The surface covered by this nanobody is mainly one face of a helix, where greasy side chains sit beside an arginine, together with nearby loops and a short stretch of strand. It belongs to a Verrucomicrobiota protein containing a type II secretion system GspG C-terminal domain, and the sequence shown may be only part of that protein. Every structure and binding effect described here is inferred by computation, not observed.

Target: MRTLLLLALLVAALPGCKKRPAPEAPASVQPATPPDPQRDLAELSMAVRAYYLSQGKHPATLDDLVQARCIYRLPTAPPGKKYAIDAKKLEAVLVDQ

Starting nanobody: QVQLVESGGGLVQAGGSLRLSCAASGFTLSTALTYWYRQAPGKEREWVAAISSGNGITRYADSVKGRFTISRDNAKNTVYLQMNSLKPEDTAVYYCNVMIISPGGSFSSYWGQGTQVTVSA

Here is the predicted structure of the unmutated complex.
């Protein structure tokens, strides 16, 4: 008498921003690059656009971009500044902290 | 070499229609994320419409929803923006933007030269 079975677990693939591999385990000793707001804003803005297109909503936090694999890691902002999202432009902006 | 060539802009009366084209070469559009932006004189650039890779999920800014339609013809490697019920406030240079995933997993972004749309009252 065999029972069971089974249930096929259907994992609904959430539409992600893209199917990149998970980030590698962090290299704990790798040095951070200095802030470069022009490059960093461009990369963050591409992540915001990709996130919105795939998810149909704006990210609630910048960490949502990493969790959806739209960016590998968040860049460091210059001192006294932070990155934020401009929803109307689908872009990242640099603002005072 | 990635190239985007926009066309189809022009002068049209309010209530009229135009279809913009963004013809791509050097990559396959169905694997890219494509956006239309516009910039009117003296204003900041604003997003208008987007179409995803693969299935072609579409999104629109509220100001154009119901009037504009983005579509892609994979055989012609071209994205379109059909603009209906045009208003003078739609007057702008319209830009095509694509985002392509590089082999290393990051995005690269490319812009076309823009095409002027002028809507007269």
């Amino acid at each position: 008498m065999r029972t069971l079975l089974l249930l096929a677990l259907l994992v609904a693939a959430l539409p992600g921003c893209k199917k990149r591999p998970a980030p590698e385990a962090p290299a704990s000793v790798q040095p951070a690059t200095p802030p470069d707001p022009q490059r960093d804003l461009a990369e963050l803005s591409m992540a915001v656009r990709a996130y919105y297109l795939s998810q149909g909503k704006h990210p609630a936090t910048l960490d949502d971009l990493v969790q959806a694999r739209c960016i590998y890691r968040l860049p460091t902002a210059p001192p006294g500044k932070k990155y934020a999202i401009d929803a109307k432009k689908l872009e990242a902006v640099l603002v005072d902290q | 070499q990635v190239q985007l060539v926009e066309s189809g802009g022009g002068l049209v009366q309010a209530g009229g229609s135009l279809r913009l084209s963004c013809a791509a070469s050097g990559f396959t559009l169905s694997t890219a994320l494509t956006y239309w932006y516009r910039q009117a004189p003296g204003k900041e650039r604003e997003w208008v419409a987007a179409i995803s890779s693969g299935n072609g999920i579409t999104r629109y800014a509220d100001s154009v929803k119901g009037r504009f339609t983005i579509s892609r013809d994979n055989a012609k490697n071209t994205v379109y923006l059909q603009m209906n019920s045009l208003k003078p406030e739609d007057t702008a240079v319209y830009y095509c933007n694509v985002m392509i995933i590089s082999p290393g997993g990051s995005f690269s972004s490319y812009w076309g030269q823009g095409t002027q749309v002028t809507v007269s009252a």

Residues are numbered sequentially along each chain, without an antibody numbering scheme. At the start, the binder's CDR1 and CDR2 gather around target R49, Y52 and L53, its CDR3 lies over target M46 and A50, and its framework reaches target K89, L90 and E91. All mutations are in the binder, and each variant is made from and compared with the parent, the best design so far.

Is A50V/N97P tolerated without loss of affinity?

Prediction: No, much affinity is lost, and no reliable binding pose emerges. In the parent, the binder's A50 in CDR2 rests against target L53, while N97 in CDR3 only grazes target R49. Valine may crowd a snug contact, or proline may distort the base of CDR3.

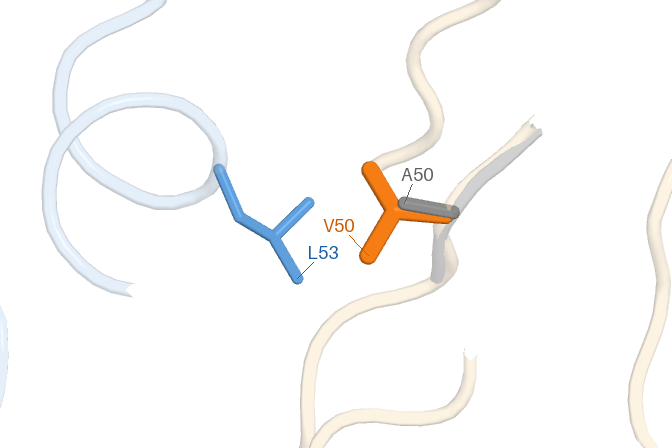
A50V beside target L53, with the variant laid onto the parent's pose; in close-ups, old side chains are gray, new ones orange and target residues blue. Only one of the repeated predictions is pictured each time, with dashes for its possible hydrogen bonds; a bond that most other predictions lack is treated as absent in the text.

Does the S109Q variant weaken or strengthen the binder's association with the target?

Prediction: It does neither. Serine at this CDR3 position touches target M46. Glutamine keeps that contact and reaches far enough to hydrogen-bond with target R49, but such a bond may do little more than replace one with water. The parent stays.

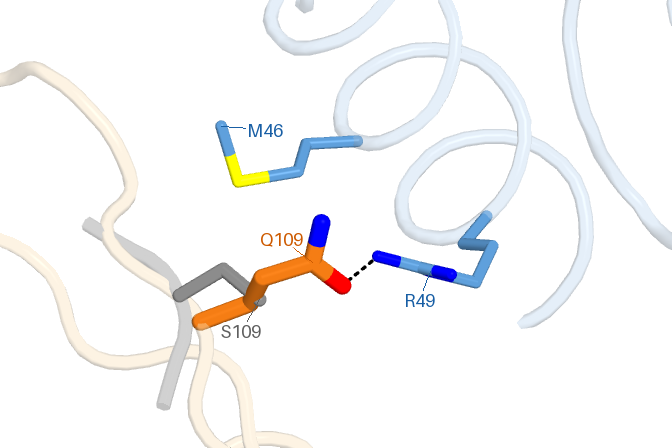
S109Q with target M46 and R49.

What is the expected binding outcome of R59L/I101G?

Prediction: Probably diminished binding, in a different pose. R59 in CDR2 lies against target Y52, L53 and G56 and hydrogen-bonds to the L53 backbone. Leucine touches target Y52, L53 and L90 but cannot make that bond, a plausible cost. CDR3 position 101 has no lasting contact either way, though glycine could loosen the loop.

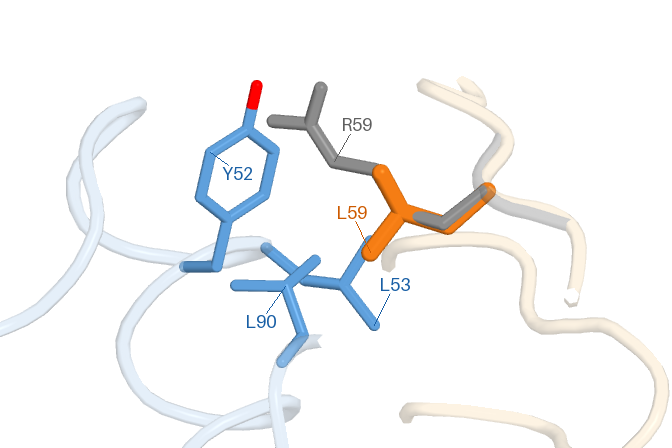
R59L with target Y52, L53 and L90, the parent laid onto the new pose.

Is complex formation favoured or disfavoured by R59K?

Prediction: Strongly disfavoured, with no dependable pose. Lysine retains the positive charge, so charge alone appears insufficient. Arginine's flat, branched tip probably matters because it can both lie against the end of the target helix and bond to the backbone of target L53.

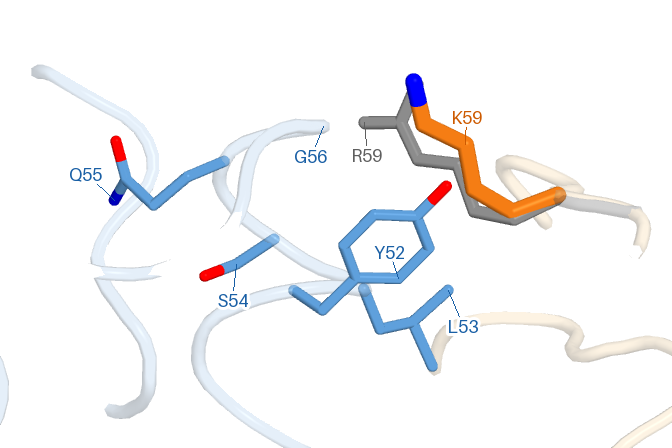
R59K laid onto the parent's pose, near target Y52, L53 and G56.

Does L33N/M99Q improve binding to the target?

Prediction: No, it is roughly neutral. In CDR1, asparagine keeps leucine's contact with target L53 but gives up target A50. In CDR3, glutamine loses methionine's packing with target R49 and A50, stays on M46 and adds a hydrogen bond to its backbone. The new bond may offset the lost packing. Neither mutation is carried forward.

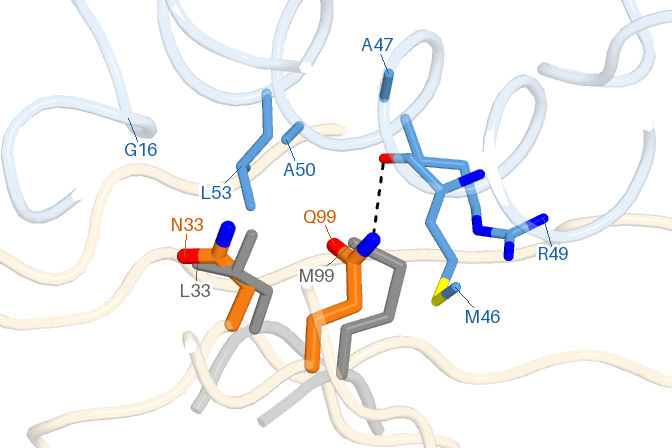
L33N and M99Q with target M46, R49, A50 and L53.

Can the binder take Y35H/G104L without losing affinity?

Prediction: No, the loss is large, and the binder finds no convincing pose. Y35 in CDR1 normally presses against target R49 and L53 and hydrogen-bonds to the R49 backbone. The smaller, more polar histidine may fill this site poorly. G104 makes no lasting contact, but leucine there could restrict the CDR3 turn.

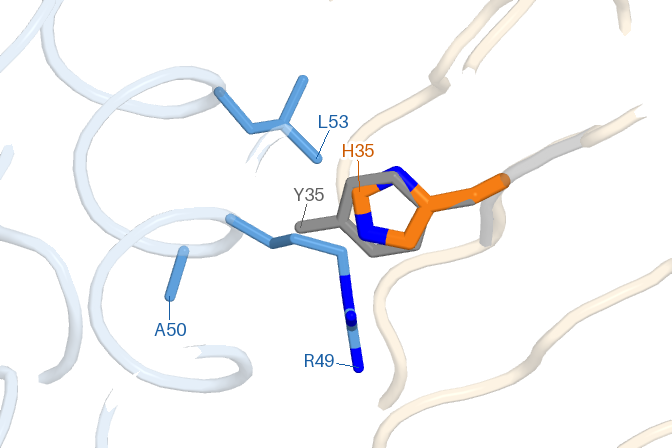
Y35H laid onto the parent's pose, with target R49, A50 and L53.

Does the R59K/F107S variant weaken or strengthen the association?

Prediction: It weakens it greatly, leaving the pose uncertain. Serine removes the CDR3 ring that covers target C17, M46 and A50. However, R59K is already predicted to be this damaging alone, so the variant says little about F107.

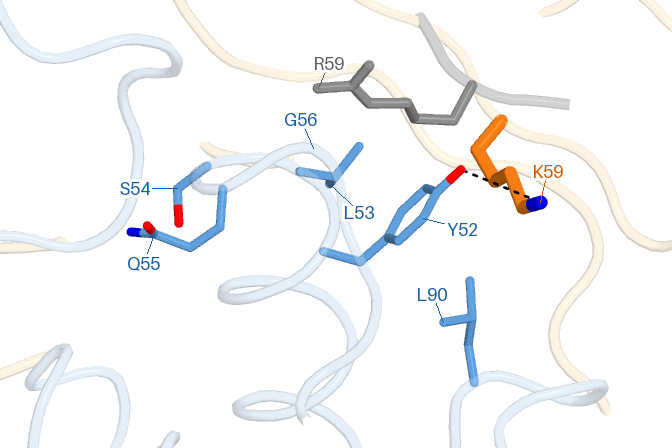
R59K with target Y52, L53, G56 and L90.

What outcome is expected for binding with L33I/Y35F?

Prediction: Probably diminished binding. Isoleucine at CDR1 position 33 keeps target L53 and trades target A50 for P15. Phenylalanine at 35 lacks the hydroxyl that bonds to the target R49 backbone, and now touches R49 and L90 instead of R49 and L53. The binder's A50 also loses target L53, so looser packing around that leucine may contribute.

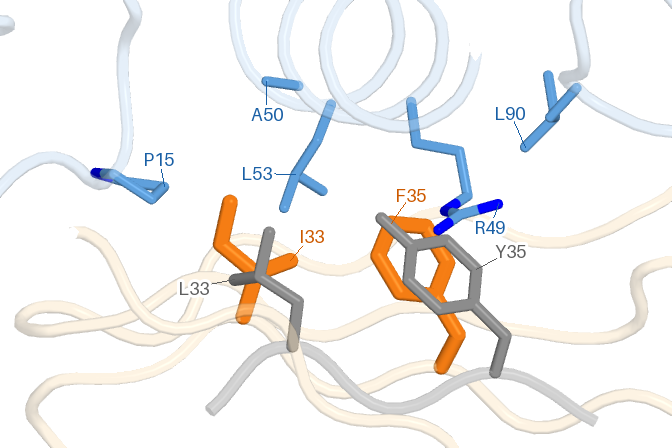
L33I and Y35F with target P15, R49, A50, L53 and L90.

Is formation of the complex favoured or disfavoured by I101R/S108T?

Prediction: Favoured. I101 in CDR3 has no lasting partner, whereas arginine hydrogen-bonds to the backbones of target G16 and R69, tying the binder to two loops despite the like charge of target R20 nearby. Position 108 only brushes target M46 as either residue. Arginine is the likelier contributor, although the mutations arrive together. Both enter the new parent.

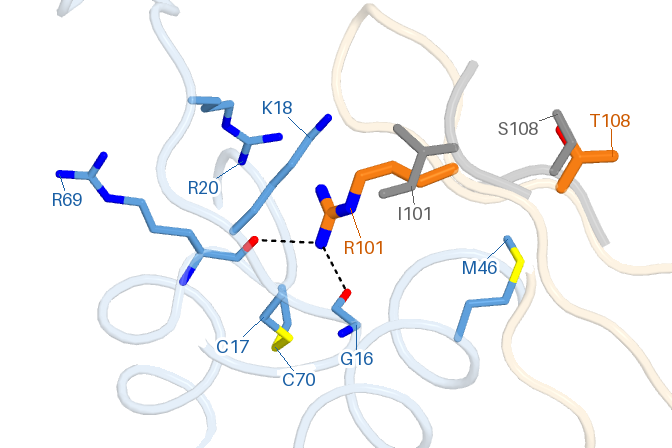
I101R and S108T with target G16, R20, M46 and R69.

Does Y35F/M99E improve binding?

Prediction: No, it makes binding much worse. Phenylalanine again drops the bond to the target R49 backbone while touching R49 and L90. Glutamate at 99 forms a salt bridge with target R49 and keeps M46, but loses target A50. Placing a charge on this greasy patch may cost more than the bridge returns, though Y35F could share the blame.

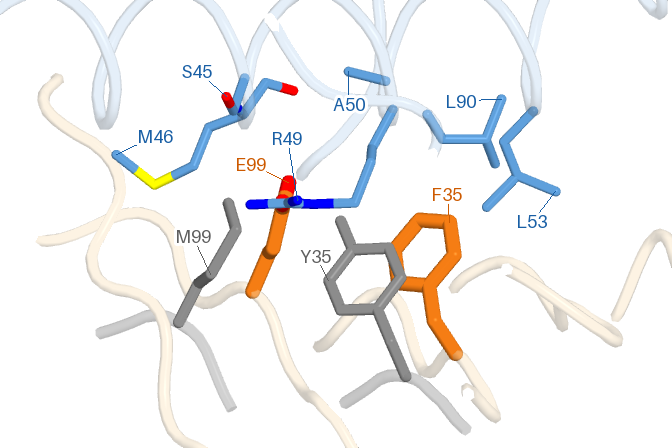
Y35F and M99E with target M46, R49, A50 and L90.

Is R101M tolerated with affinity intact?

Prediction: No, affinity is lost. Methionine settles against target K19, and the binder's Y35 picks up target L90, but the hydrogen bonds to the G16 and R69 backbones disappear. Since T108 is still present, this single mutation supports a role for arginine itself, probably through those bonds.

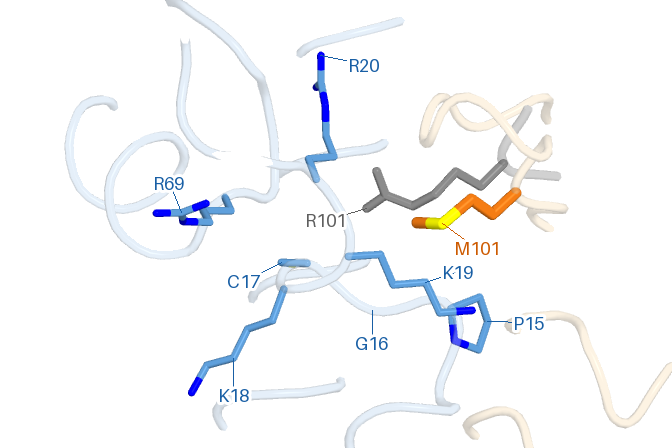
R101M with target G16, K19, R20 and R69.

Is the association weakened or strengthened in the Y35R/A50P variant?

Prediction: Weakened severely, and no trustworthy pose remains. Arginine replaces the CDR1 ring lying on target R49 and would bring like charges together. Proline replaces the binder's alanine against target L53 and may disturb the strand leading into CDR2. Either could account for the result.

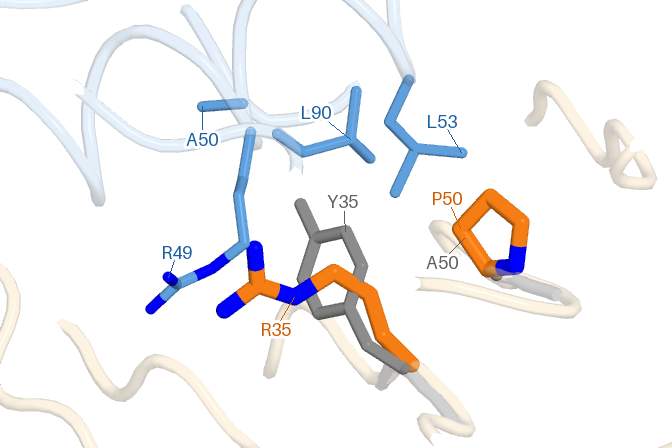
Y35R and A50P laid onto the parent's pose, with target R49, A50, L53 and L90.

What is the expected effect of S53D/R101A on binding?

Prediction: Probably greatly diminished binding, without a well-defined pose. Alanine cannot make R101's bonds to the target G16 and R69 backbones. The binder's S53 in CDR2 only skims target G16, and aspartate adds a charge there. The predicted loss exceeds that of R101M, which could reflect the aspartate or alanine's small size.

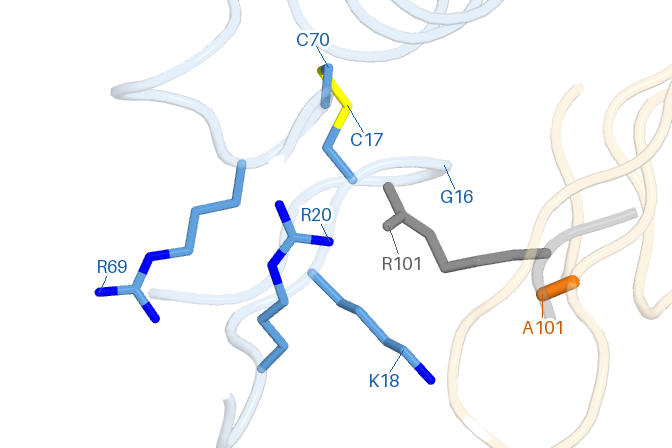
R101A laid onto the parent's pose, with target G16, R20 and R69.

Does R101H/F107Y favour or disfavour complex formation?

Prediction: It disfavours it. Histidine, shorter than arginine, holds no lasting contact with the target and forfeits both backbone bonds. Tyrosine at 107 covers target M46 and A50 just as phenylalanine does, so the contacts point to position 101 as the likelier cause.

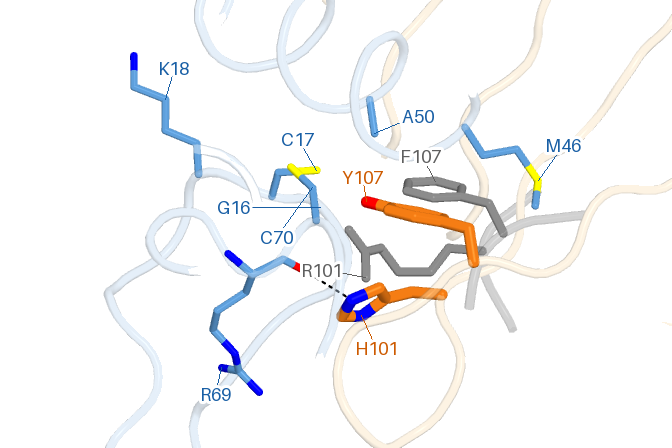
R101H and F107Y with target G16, M46, A50 and R69.

Is binding to the target improved by R59M/F107Y?

Prediction: No, it becomes far worse, and the binder cannot be placed reliably. Methionine is long, but lacks arginine's means of bonding to the target L53 backbone. Tyrosine at 107 preserves its packing in the preceding variant, so suspicion falls mainly on R59M, in keeping with the other replacements at 59.

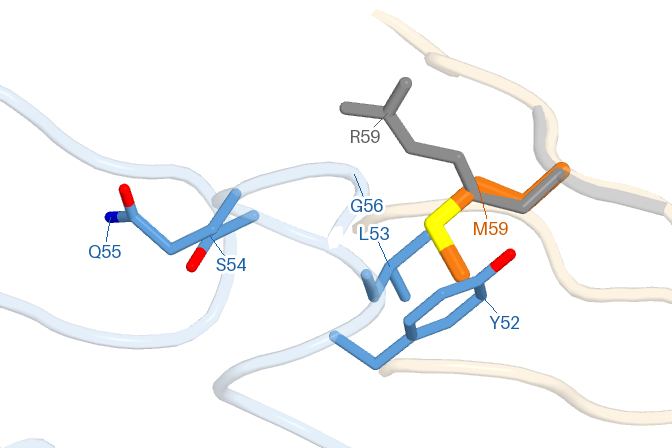
R59M laid onto the parent's pose, near target Y52, L53 and G56.

Is S106R tolerated without loss of affinity?

Prediction: Yes, and affinity even improves. S106 in CDR3 has no lasting target contact, while the longer, positive arginine forms a salt bridge with E43 on the target helix. As the only mutation, it earns the credit, apparently by recruiting an unused partner. This variant becomes the parent.

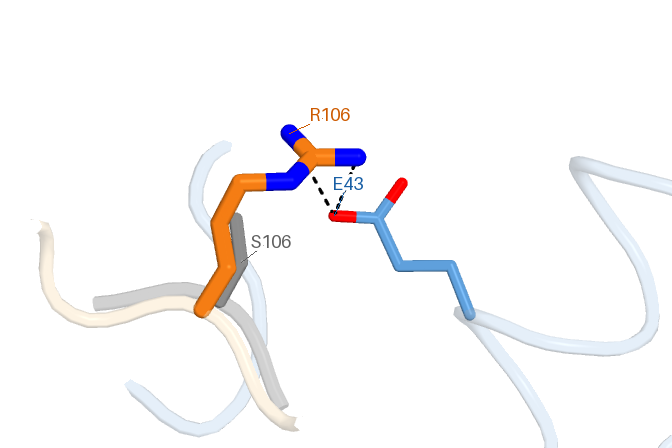
S106R with target E43.

Does the Y35H/F107G variant weaken or strengthen association with the target?

Prediction: It weakens it sharply, and no credible pose is found. Histidine replaces the tyrosine that sits on target R49 and L53, and glycine strips away the ring over target M46 and A50. Two neighbouring patches of the helix probably lose cover at once, and their shares cannot be separated.

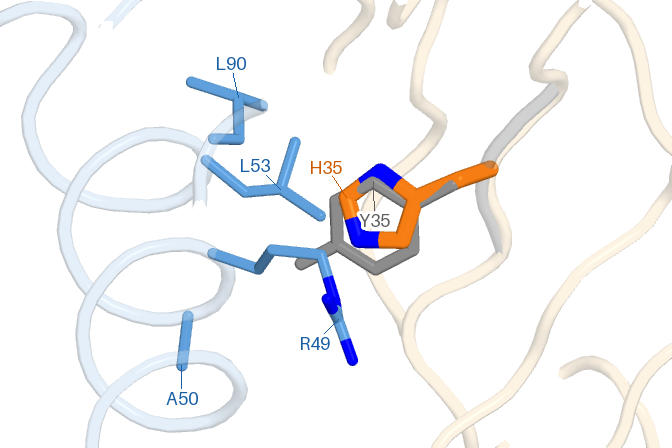
Y35H laid onto the parent's pose, with target R49, A50, L53 and L90.

What is the expected binding outcome of Y35W/R106N?

Prediction: Probably improved binding. Tryptophan loses tyrosine's bond to the target R49 backbone, but its broader ring spans target R49, L53 and L90. Asparagine replaces the salt bridge with packing and a hydrogen bond to target E43, and also bonds to the target Y72 backbone.

The binder's framework adjusts too: Y37 exchanges its packing on target R49 and its bond to the K89 backbone for a hydrogen bond to R49, and E44 stops packing against K89. Neither mutation can be credited alone, but tyrosine's hydroxyl appears dispensable in this setting. Both pass into the new parent.

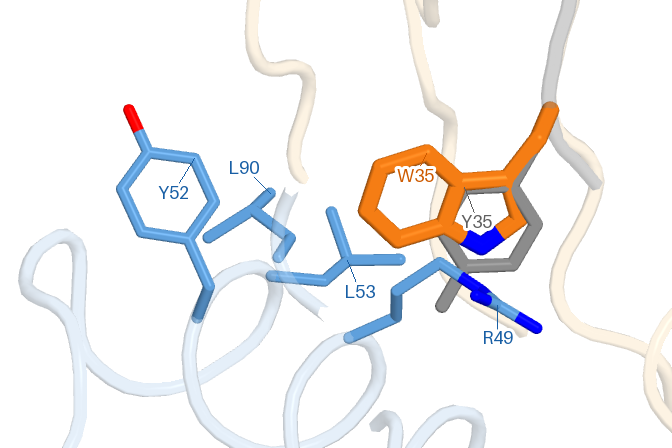
Y35W with target R49, Y52, L53 and L90, the parent laid onto the new pose.

Is complex formation favoured or disfavoured by R101I/T108S?

Prediction: Disfavoured. Both CDR3 positions return to their starting residues. Isoleucine loses the bonds to the target G16 and R69 backbones and finds no lasting substitute, while position 108 still only grazes target M46. A new contact between the binder's I57 and target P15 does not appear to compensate.

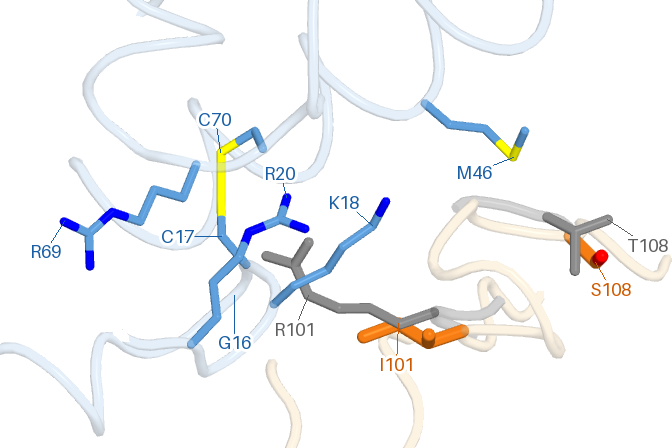
R101I and T108S with target G16, R20, M46 and R69.

The best design overall is the Y35W/R106N variant, which differs from the start by Y35W/I101R/S106N/S108T. It is predicted to bind far better than the starting nanobody, with a confidently modelled interface.

Final nanobody: QVQLVESGGGLVQAGGSLRLSCAASGFTLSTALTWWYRQAPGKEREWVAAISSGNGITRYADSVKGRFTISRDNAKNTVYLQMNSLKPEDTAVYYCNVMIRSPGGNFTSYWGQGTQVTVSA

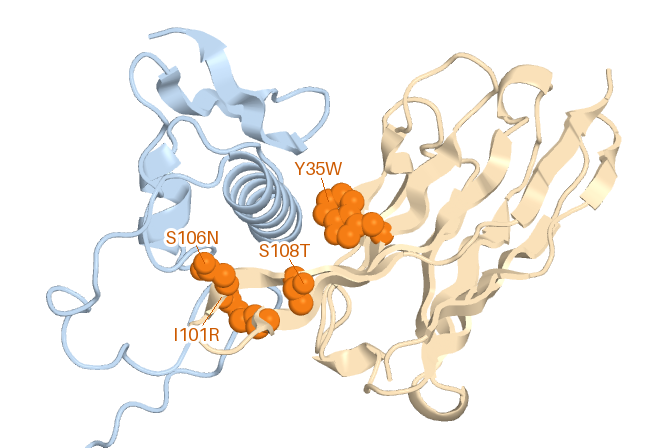
The final complex, with the target pale blue, the binder pale orange and the side chains that differ from the start as orange spheres.

What does this target want from a binder?

The predictions favour broad, mostly nonpolar cover for the helix face. A large aromatic at binder position 35, tryptophan in the best design, covers target R49, L53 and L90. The binder's L33, A50 and S52 surround target L53, and W47 meets target Y52 and L90. M99 and an aromatic ring at 107 cover target M46 and A50, although the neutral L33N/M99Q pair suggests room for uncharged polar residues at 33 and 99.

Around this core, the predictions favour hydrogen bonds to exposed target backbone: arginine at 59 for L53, and arginine at 101 for G16 and R69. Position 106 does best with a polar side chain that reaches target E43, either arginine or, alongside W35, asparagine.

They argue against replacing either R59 or R101, even with lysine at 59. Variants with histidine, phenylalanine or arginine at 35, valine or proline at 50, glutamate at 99, or a tiny residue at 107 are also predicted to bind worse, though each carries a second mutation. A new hydrogen bond or salt bridge is no guarantee of better predicted binding, particularly when it comes at the expense of existing packing.